# Mutating a minibinder against a DUF1353 protein

The target is a DUF1353 domain-containing protein from Thermodesulfobacteriota.

Target sequence: MNRACYRKLHRYKYQLMQDYEIETGLGGYSIETDYIALPPSGRMTIRQAYAWDGPSGPTIDTLTLMRGSLVHDALYQLLRLEALPSKEKAFADKLLRTICLEDGMNHLFARIVYLGVKWFGGSSSRPGTERPDMIICVPVDN

Starting binder: MTLFVFKVKNEDEFRDYRDELIEDLKKSGDDGYYVRIVYYEDPNGDKYIYIYVYDREEYESLLR

Predicted structure:
Amino acid sequence: MNRACYRKLHRYKYQLMQDYEIETGLGGYSIETDYIALPPSGRMTIRQAYAWDGPSGPTIDTLTLMRGSLVHDALYQLLRLEALPSKEKAFADKLLRTICLEDGMNHLFARIVYLGVKWFGGSSSRPGTERPDMIICVPVDN
Amino acid sequence: MTLFVFKVKNEDEFRDYRDELIEDLKKSGDDGYYVRIVYYEDPNGDKYIYIYVYDREEYESLLR
């Protein structure tokens, strides 16, 4: 059977409805932006109204990826702003996996996601960004 | 079945990702899943890595 394969051109966009704080373990910096505070302690605050694209794709459990994606996107913003040195991309990518595992993501899926940002997230962490698109094939079960 | 897709610049990026994922799978000893990793170039010349993940029941269904 021939299948139509397409990619979703829109991305999910999410917005924080209240401040979120997390111990990142990334200490020794003192960074303040409109929406993100990362004090030397490593306890990051992401402020209400912060918007990010979040995970996308019809086959991924977004509940186990959402918190990790928020934190990862915030750290990547600091990387794009050059407020964090580029060496901290590796820390941000590993933290994504850690948070996803804490939230119950399948260990194999967490590895696939981590390697995805490790290999393909470099352009997203630099000024001027591009994100991977998900491709969907139909029919699936119609 | 779960499908992950990433856009890649070239076949070298595909091989690098694939090789690292395979090594991670060997180290983990995780045998509950079957993983198929495929390189695809679409008619527009865009290049992708497709990662198909089946649990054992799903994969055995494919084998008949």

Every structure described here, and every gain, loss or neutral effect, is computed rather than measured.

## 1. Asp30→Gln/Tyr33→Ile

Problem: The binder's loop residue Asp30 grazes target Leu108, while Tyr33 on strand 2 packs against it and hydrogen-bonds to target Asn106. What is the binding outcome of Asp30→Gln/Tyr33→Ile?

Solution: A predicted reduction, so the starting design remains the baseline. No reliable pose emerges, though isoleucine's inability to make tyrosine's hydrogen bond may contribute.

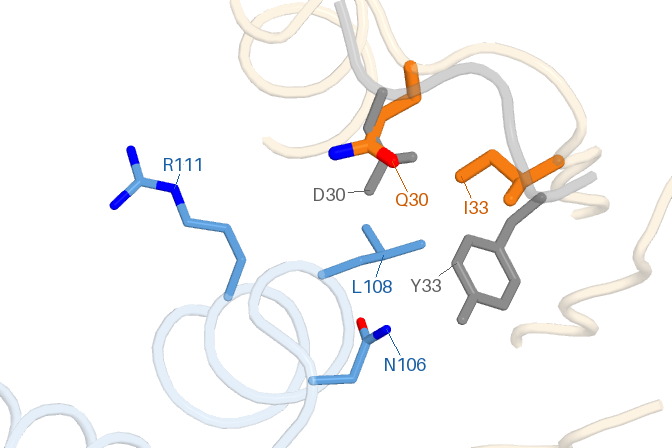
Asp30→Gln/Tyr33→Ile, with old side chains gray, new ones orange, and target Asn106, Leu108 and Arg111 blue. Dashes in these pictures mark polar contacts in a single prediction; the text follows the consensus of the predictions, so the two can differ.

## 2. Asp16→Asn/Ser28→Glu

Problem: On binder helix 1, Asp16 touches target Trp119 and Ser28 hydrogen-bonds to target Arg111. Suppose we introduce Asp16→Asn/Ser28→Glu: what happens to binding?

Solution: Predicted binding increases greatly, and this becomes the baseline. Asn16 has no stable contact, while Glu28 rests against target Arg111. Binder Gly29 gains a backbone hydrogen bond to that arginine, and binder Phe6 reaches target Trp119, though some helix contacts disappear. The rearrangement may help, but neither mutation can be credited alone.

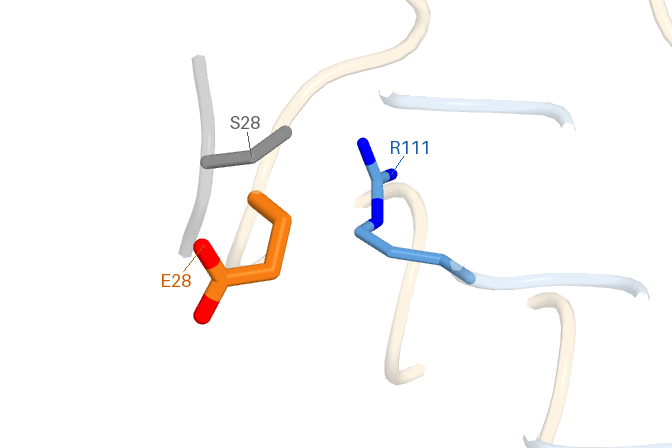
Ser28→Glu beside target Arg111.

## 3. Glu28→Asp/Asp31→Pro

Problem: Binder Glu28 lies against target Arg111, and loop residue Asp31 brushes target Asn106. What happens to affinity with Glu28→Asp/Asp31→Pro?

Solution: Predicted affinity falls. Asp28 forms a salt bridge with target Arg111, but Pro31 makes no lasting contact, and binder Gly29 and Tyr33 lose their hydrogen bonds. Proline may constrain the loop unfavorably.

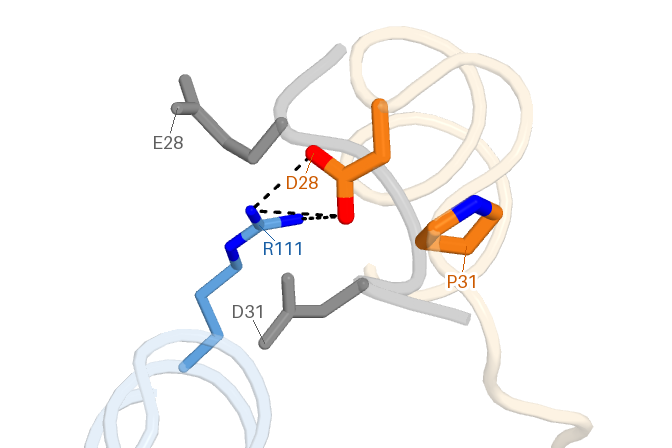
Glu28→Asp/Asp31→Pro near target Arg111, with the old binder overlaid on the new pose.

## 4. Phe4→Met/Phe6→Ile

Problem: On binder strand 1, Phe4 contacts target Pro58, Phe109 and Ile112, while Phe6 contacts target Ile112, Gly116, Trp119 and Phe120. What does Phe4→Met/Phe6→Ile do to affinity?

Solution: It lowers predicted affinity. Met4 touches target Ile60 and Ile112, and Ile6 keeps only target Phe120. The broad aromatic rings probably cover this hydrophobic surface better.

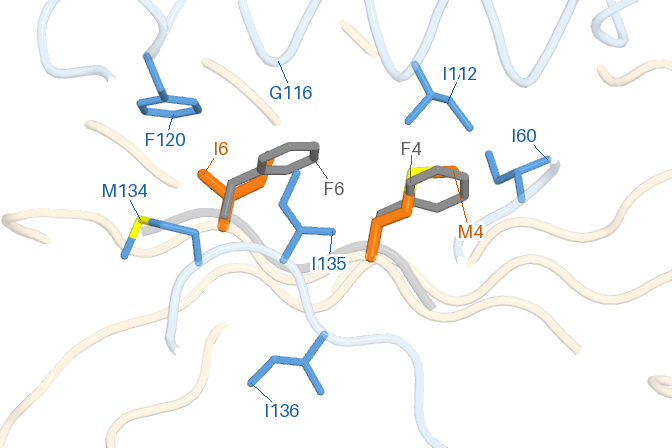
Phe4→Met/Phe6→Ile near target Ile60, Ile112, Gly116 and Phe120, with the old binder overlaid on the new pose.

## 5. Tyr17→Ile/Asp24→Glu

Problem: On the binder's helix, Tyr17 meets target Trp119 and Phe120, while Asp24 salt-bridges to target Arg111 and touches target Leu115. What is the outcome of Tyr17→Ile/Asp24→Glu?

Solution: A large reduction in predicted binding. Ile17 keeps both aromatic partners and Glu24 keeps the bridge, but binder Glu28 and Gly29 let go of target Arg111. A branched side chain may replace the ring poorly, or the longer acid may shift the arginine.

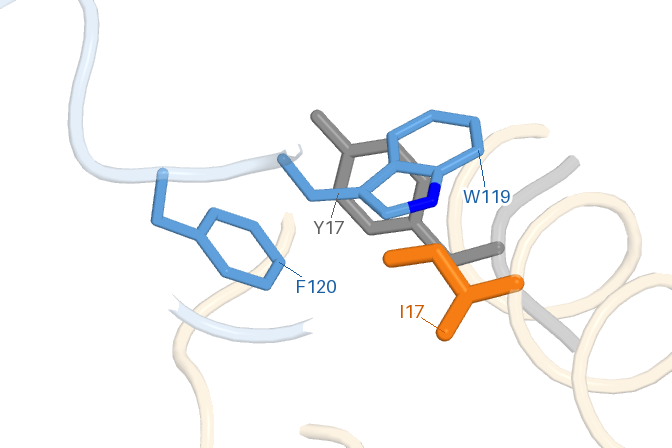
Tyr17→Ile beside target Trp119 and Phe120.

## 6. Tyr17→Leu/Glu28→Tyr

Problem: Binder Tyr17 sits against target Trp119 and Phe120, and Glu28 against target Arg111. If we introduce Tyr17→Leu/Glu28→Tyr, what happens to binding?

Solution: Computed binding decreases. Both positions keep their partners, although binder Phe6 loses target Trp119. The contacts explain little; position 17 may prefer a ring.

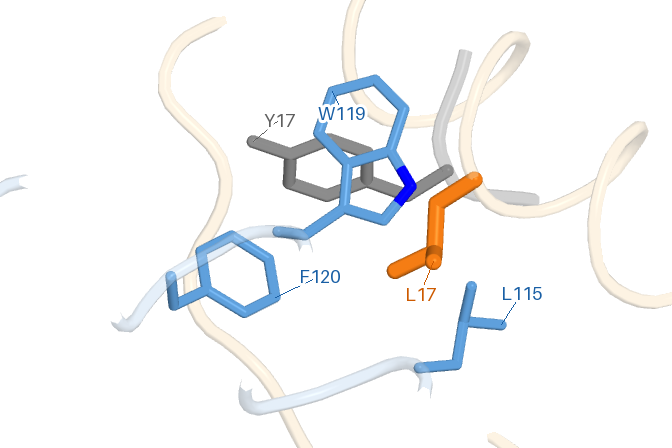
Tyr17→Leu with target Leu115, Trp119 and Phe120.

## 7. Phe4→Trp/Val8→Leu

Problem: Binder Phe4 touches target Pro58, Phe109 and Ile112, and loop residue Val8 touches target Phe120. How does affinity respond to Phe4→Trp/Val8→Leu?

Solution: Modelled affinity falls. Trp4 reaches target Ile60, Phe109, Ile112 and Val113, and Leu8 retains target Phe120. These contacts do not explain the drop, though the extra bulk may fit less comfortably.

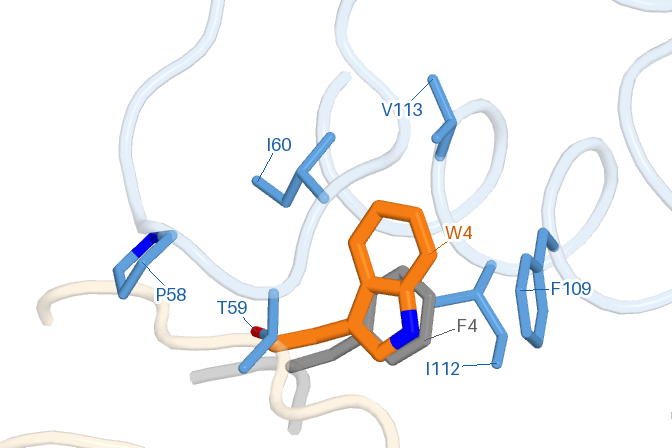
Phe4→Trp among target Pro58, Ile60, Phe109, Ile112 and Val113.

## 8. Tyr17→Phe/Ile51→Val

Problem: Binder Tyr17 contacts target Trp119 and Phe120, and Ile51 on strand 3 contacts target Ile112. What does Tyr17→Phe/Ile51→Val do to affinity?

Solution: It leaves predicted affinity about the same, and the baseline stands. Phe17 adds target Leu115, while the shorter Val51 only grazes target Ile112. A gain and a loss may cancel.

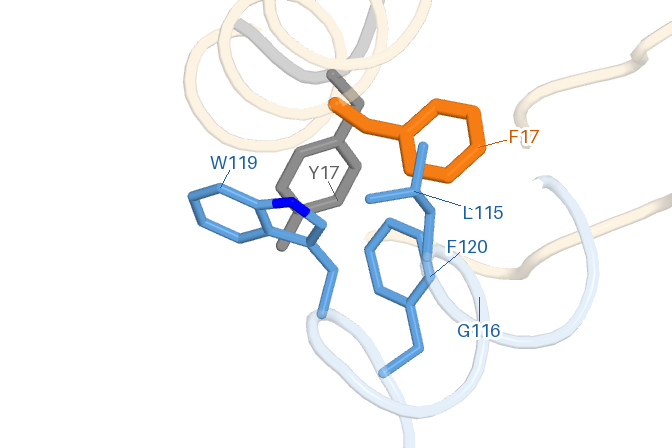
Tyr17→Phe with target Leu115, Gly116, Trp119 and Phe120.

## 9. Phe6→Tyr/Glu28→Val

Problem: Binder Phe6 covers target Ile112, Gly116, Trp119 and Phe120, while Glu28 touches target Arg111. What is the binding outcome of Phe6→Tyr/Glu28→Val?

Solution: A predicted reduction. Tyr6 hydrogen-bonds to the backbone of target Ile112 but packs against only Gly116 and Phe120; Val28 still touches the arginine. The new bond may not repay the cost of burying a hydroxyl.

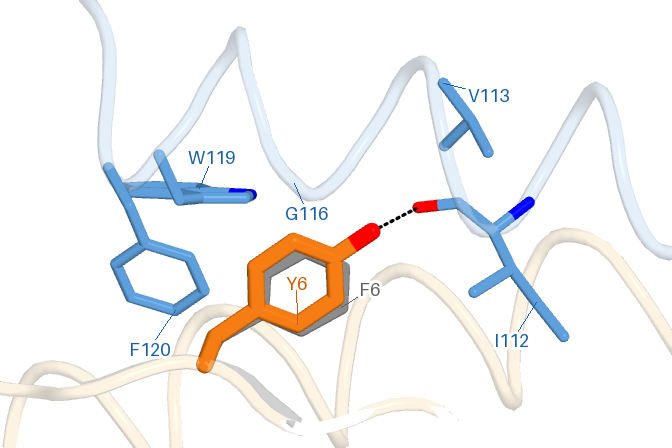
Phe6→Tyr among target Ile112, Val113, Gly116, Trp119 and Phe120.

## 10. Lys9→Glu/Ile49→Ala

Problem: The binder's loop residue Lys9 has no stable target contact, and Ile49 on strand 3 skims target Trp119. Suppose we introduce Lys9→Glu/Ile49→Ala: what happens to binding?

Solution: Predicted binding increases, giving a new baseline. Glu9 touches target Ser123 and salt-bridges to target Arg126, while Ala49 meets target Phe120. The reversed charge plausibly suits the arginine, and alanine may allow closer seating, but their contributions are not separated.

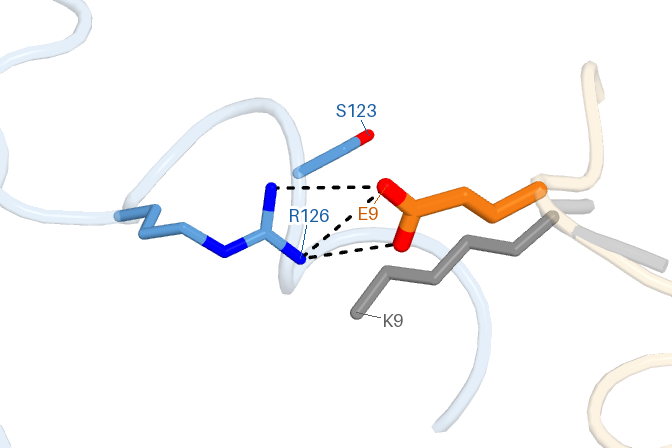
Lys9→Glu near target Ser123 and Arg126, with the old binder overlaid on the new pose.

## 11. Tyr17→Phe/Glu28→Ser

Problem: Binder Tyr17 now hydrogen-bonds to the backbone of target Ile112 and contacts target Leu115, Gly116, Trp119 and Phe120. Binder Glu28 touches target Arg111. What happens to affinity with Tyr17→Phe/Glu28→Ser?

Solution: Predicted affinity rises, and both mutations enter the baseline. Phe17 keeps the packing without the hydrogen bond, Ser28 has no lasting contact, and binder Phe4 gains target Ile60. Apparently neither the tyrosine hydroxyl nor the glutamate is needed here.

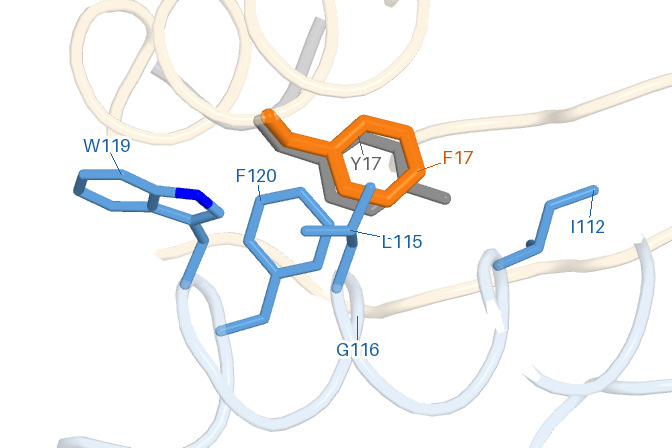
Tyr17→Phe with target Ile112, Leu115, Gly116, Trp119 and Phe120.

## 12. Glu20→Arg/Val35→Ser

Problem: Glu20 on the binder's helix salt-bridges to target Arg111 and Lys118, touches target Leu115 and hydrogen-bonds to target Trp119. Val35 on binder strand 2 grazes target Leu108. What does Glu20→Arg/Val35→Ser do to affinity?

Solution: It lowers predicted affinity sharply. Arg20 touches target Trp119 but sits near the positive Lys118, Ser35 makes no stable contact, and binder Glu9 loses its bridge. Trading attraction for repulsion probably contributes.

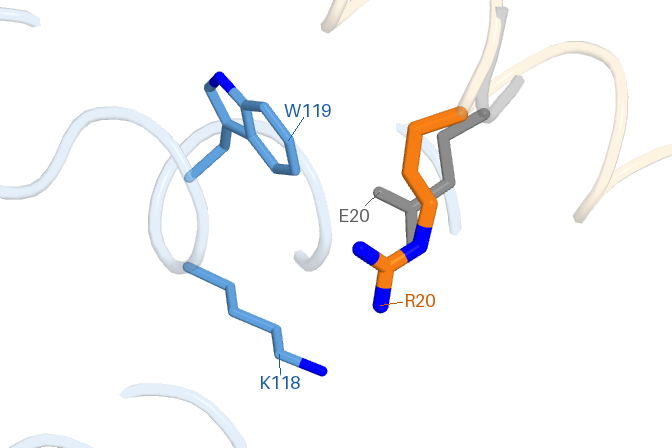
Glu20→Arg near target Lys118 and Trp119, with the old binder overlaid on the new pose.

## 13. Glu20→Met/Tyr33→Val

Problem: Binder Glu20 links target Arg111, Lys118 and Trp119, while Tyr33 engages target Asn106 and Leu108. What is the outcome of Glu20→Met/Tyr33→Val?

Solution: A large reduction in computed binding. Met20 lies against target Leu115 and Trp119, and Val33 against target Leu108, but both positions lose their polar interactions. Packing alone seems a poor substitute.

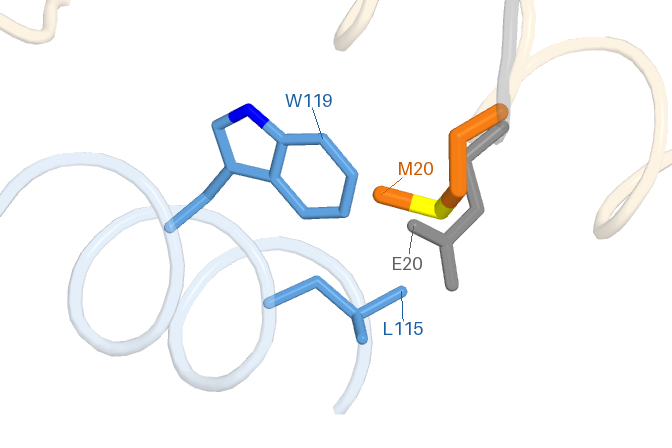
Glu20→Met near target Leu115 and Trp119, with the old binder overlaid on the new pose.

## 14. Leu3→Asp/Ile51→Asp

Problem: Leu3 on binder strand 1 makes a backbone hydrogen bond to target Thr59, and binder Ile51 brushes target Ile112. If we introduce Leu3→Asp/Ile51→Asp, what happens to binding?

Solution: Predicted binding decreases steeply, with no trustworthy pose to inspect. Aspartate generally suits strands poorly, and a charge beside target Ile112 may be costly to bury.

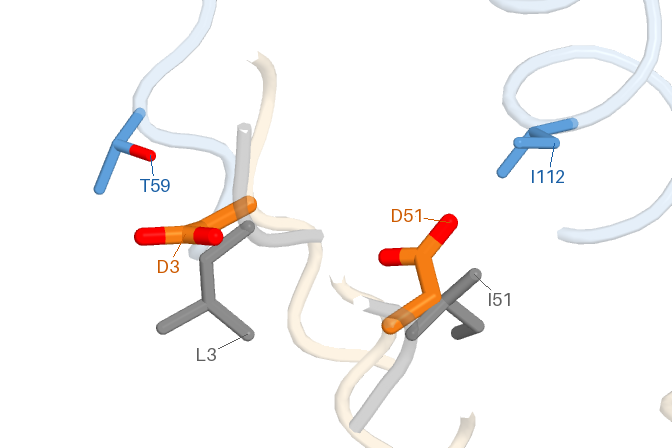
Leu3→Asp/Ile51→Asp near target Thr59 and Ile112, with the variant overlaid on the baseline pose.

## 15. Leu3→Asn/Glu20→Ala

Problem: Binder Leu3 bonds through its backbone to target Thr59, and Glu20 engages target Arg111, Leu115, Lys118 and Trp119. How does affinity respond to Leu3→Asn/Glu20→Ala?

Solution: Modelled affinity falls a long way. Asn3 has no stable contact, Ala20 touches only target Trp119, and binder Glu9 loses its partners. The missing salt bridges and strand hydrogen bond could both matter.

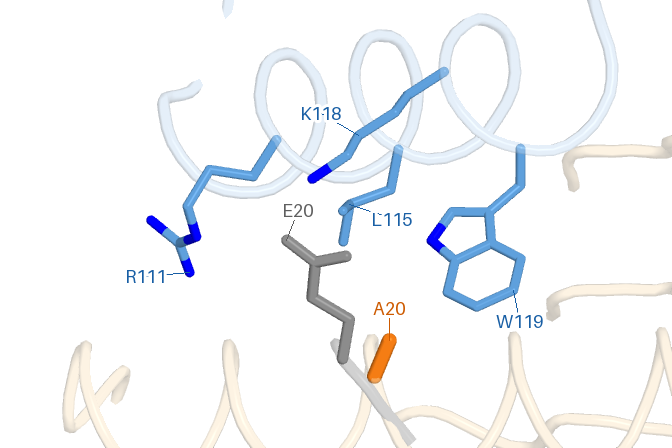
Glu20→Ala with target Arg111, Leu115, Lys118 and Trp119.

## 16. Glu20→Asp/Leu21→Tyr

Problem: Binder Glu20 bridges target Arg111 and Lys118, and its helix neighbor Leu21 contacts target Ile112 and Leu115. What does Glu20→Asp/Leu21→Tyr do to affinity?

Solution: It leaves predicted affinity essentially unchanged, so the baseline stays. Asp20 retains target Leu115, Lys118 and Trp119, and Tyr21 meets target Leu108 and Leu115. Target Arg111 now pairs with binder Asp31 instead of positions 20 and 24. Keeping the negative charge probably makes the shorter side chain tolerable.

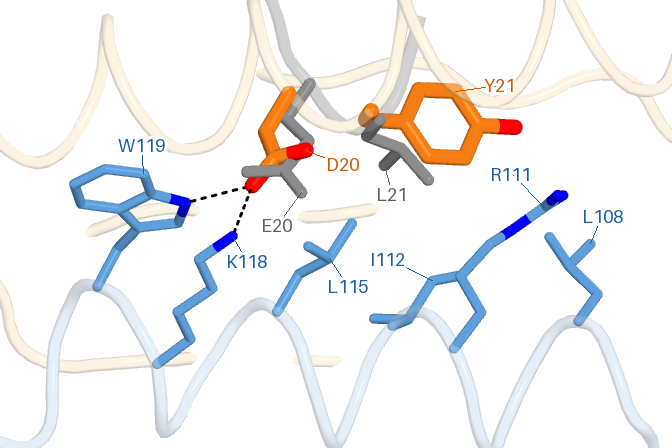
Glu20→Asp/Leu21→Tyr with target Leu108, Arg111, Ile112, Leu115, Lys118 and Trp119.

## 17. Val5→Ile/Tyr40→His

Problem: Val5 on binder strand 1 skims target Ser56, Gly57 and Pro58, while Tyr40 on strand 2 has no stable target contact. What is the binding outcome of Val5→Ile/Tyr40→His?

Solution: No meaningful predicted shift, and neither mutation is kept. Ile5 grazes target Gly57 and Pro58, and His40 finds no lasting partner. Both positions appear peripheral.

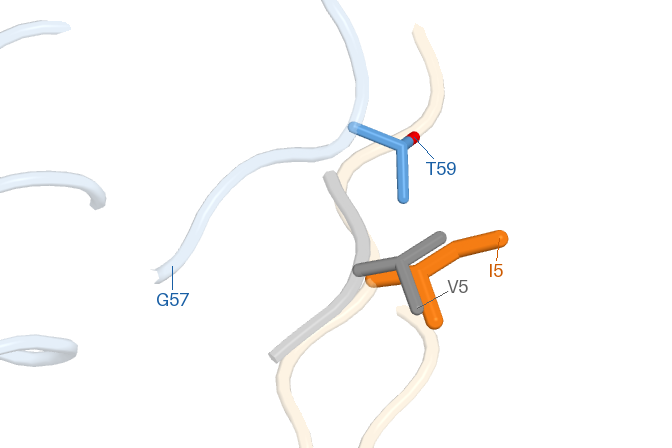
Val5→Ile beside target Gly57 and Thr59.

## 18. Val5→Ile/Asp24→Ala

Problem: Binder Val5 skims that same target loop, and Asp24 salt-bridges to target Arg111. Suppose we introduce Val5→Ile/Asp24→Ala: what happens to binding?

Solution: Predicted binding stays roughly level, and the baseline holds. Ile5 brushes target Ser56, and Ala24 touches target Arg111 without a bridge. That bridge seems dispensable, perhaps because binder Glu20 also pairs with the arginine.

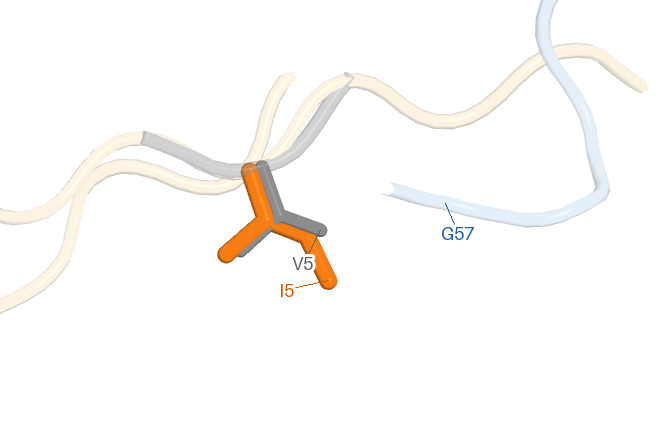
Val5→Ile beside target Gly57.

## 19. Phe6→Asn/Glu20→Thr

Problem: Binder Phe6 covers target Ile112, Gly116 and Phe120, while Glu20 engages target Arg111, Leu115, Lys118 and Trp119. What happens to affinity with Phe6→Asn/Glu20→Thr?

Solution: Predicted affinity falls sharply, and the variant cannot be placed reliably. Removing an aromatic anchor and the central acid together is a likely cause.

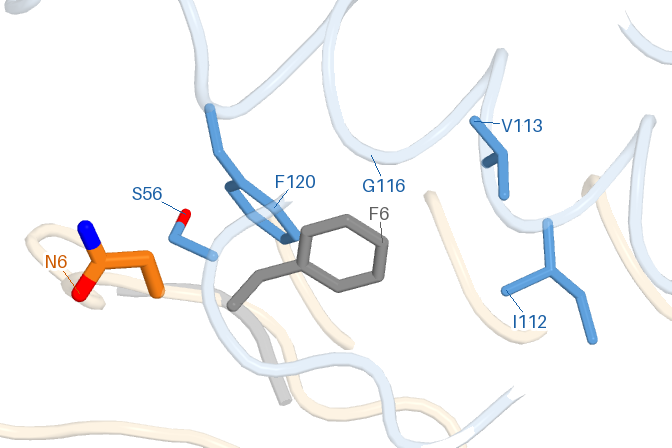
Phe6→Asn near target Ile112, Gly116 and Phe120, with the variant overlaid on the baseline pose.

## What the predictions favor

The best design is variant 11, which has a confidently modelled interface and is predicted to bind far better than the start. It carries Lys9→Glu/Asp16→Asn/Tyr17→Phe/Ile49→Ala, with position 28 back to serine.

Final binder: MTLFVFKVENEDEFRNFRDELIEDLKKSGDDGYYVRIVYYEDPNGDKYAYIYVYDREEYESLLR

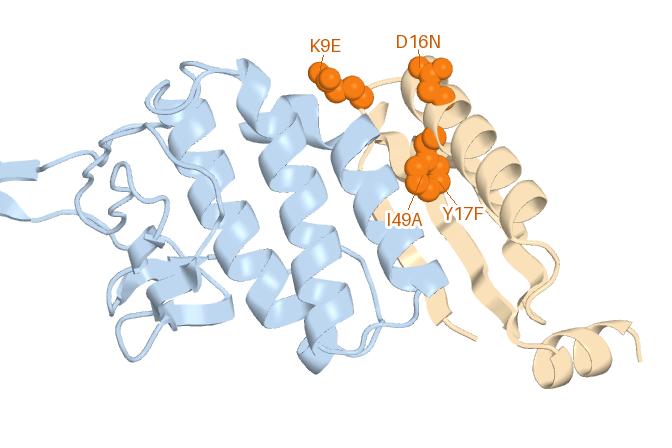
The final complex, with the target pale blue, the binder pale orange and side chains that differ from the start as orange spheres.

The predictions favor aromatic cover for the target's hydrophobic helical face, from Phe109 to Phe120. Phenylalanines at binder positions 4, 6 and 17 supply it, although tyrosine also serves at 17.

Around that patch, they favor an acid at binder position 20, glutamate or aspartate, facing target Lys118 and Trp119. Every variant without it fares far worse, though each carries a second mutation. They also favor Glu9 near target Arg126 together with a small Ala49, and keeping the hydrogen bonds from Leu3's backbone to target Thr59 and from Tyr33 to target Asn106. Acids at binder positions 24 and 28 appear optional.

Judging from these paired mutations, the binder changes to avoid are a neutral or positive residue at 20, non-aromatic replacements at 4, 6 and 17, extra bulk at 4 and 8, a hydroxyl on the ring at 6, and polar side chains at strand positions 3 and 51.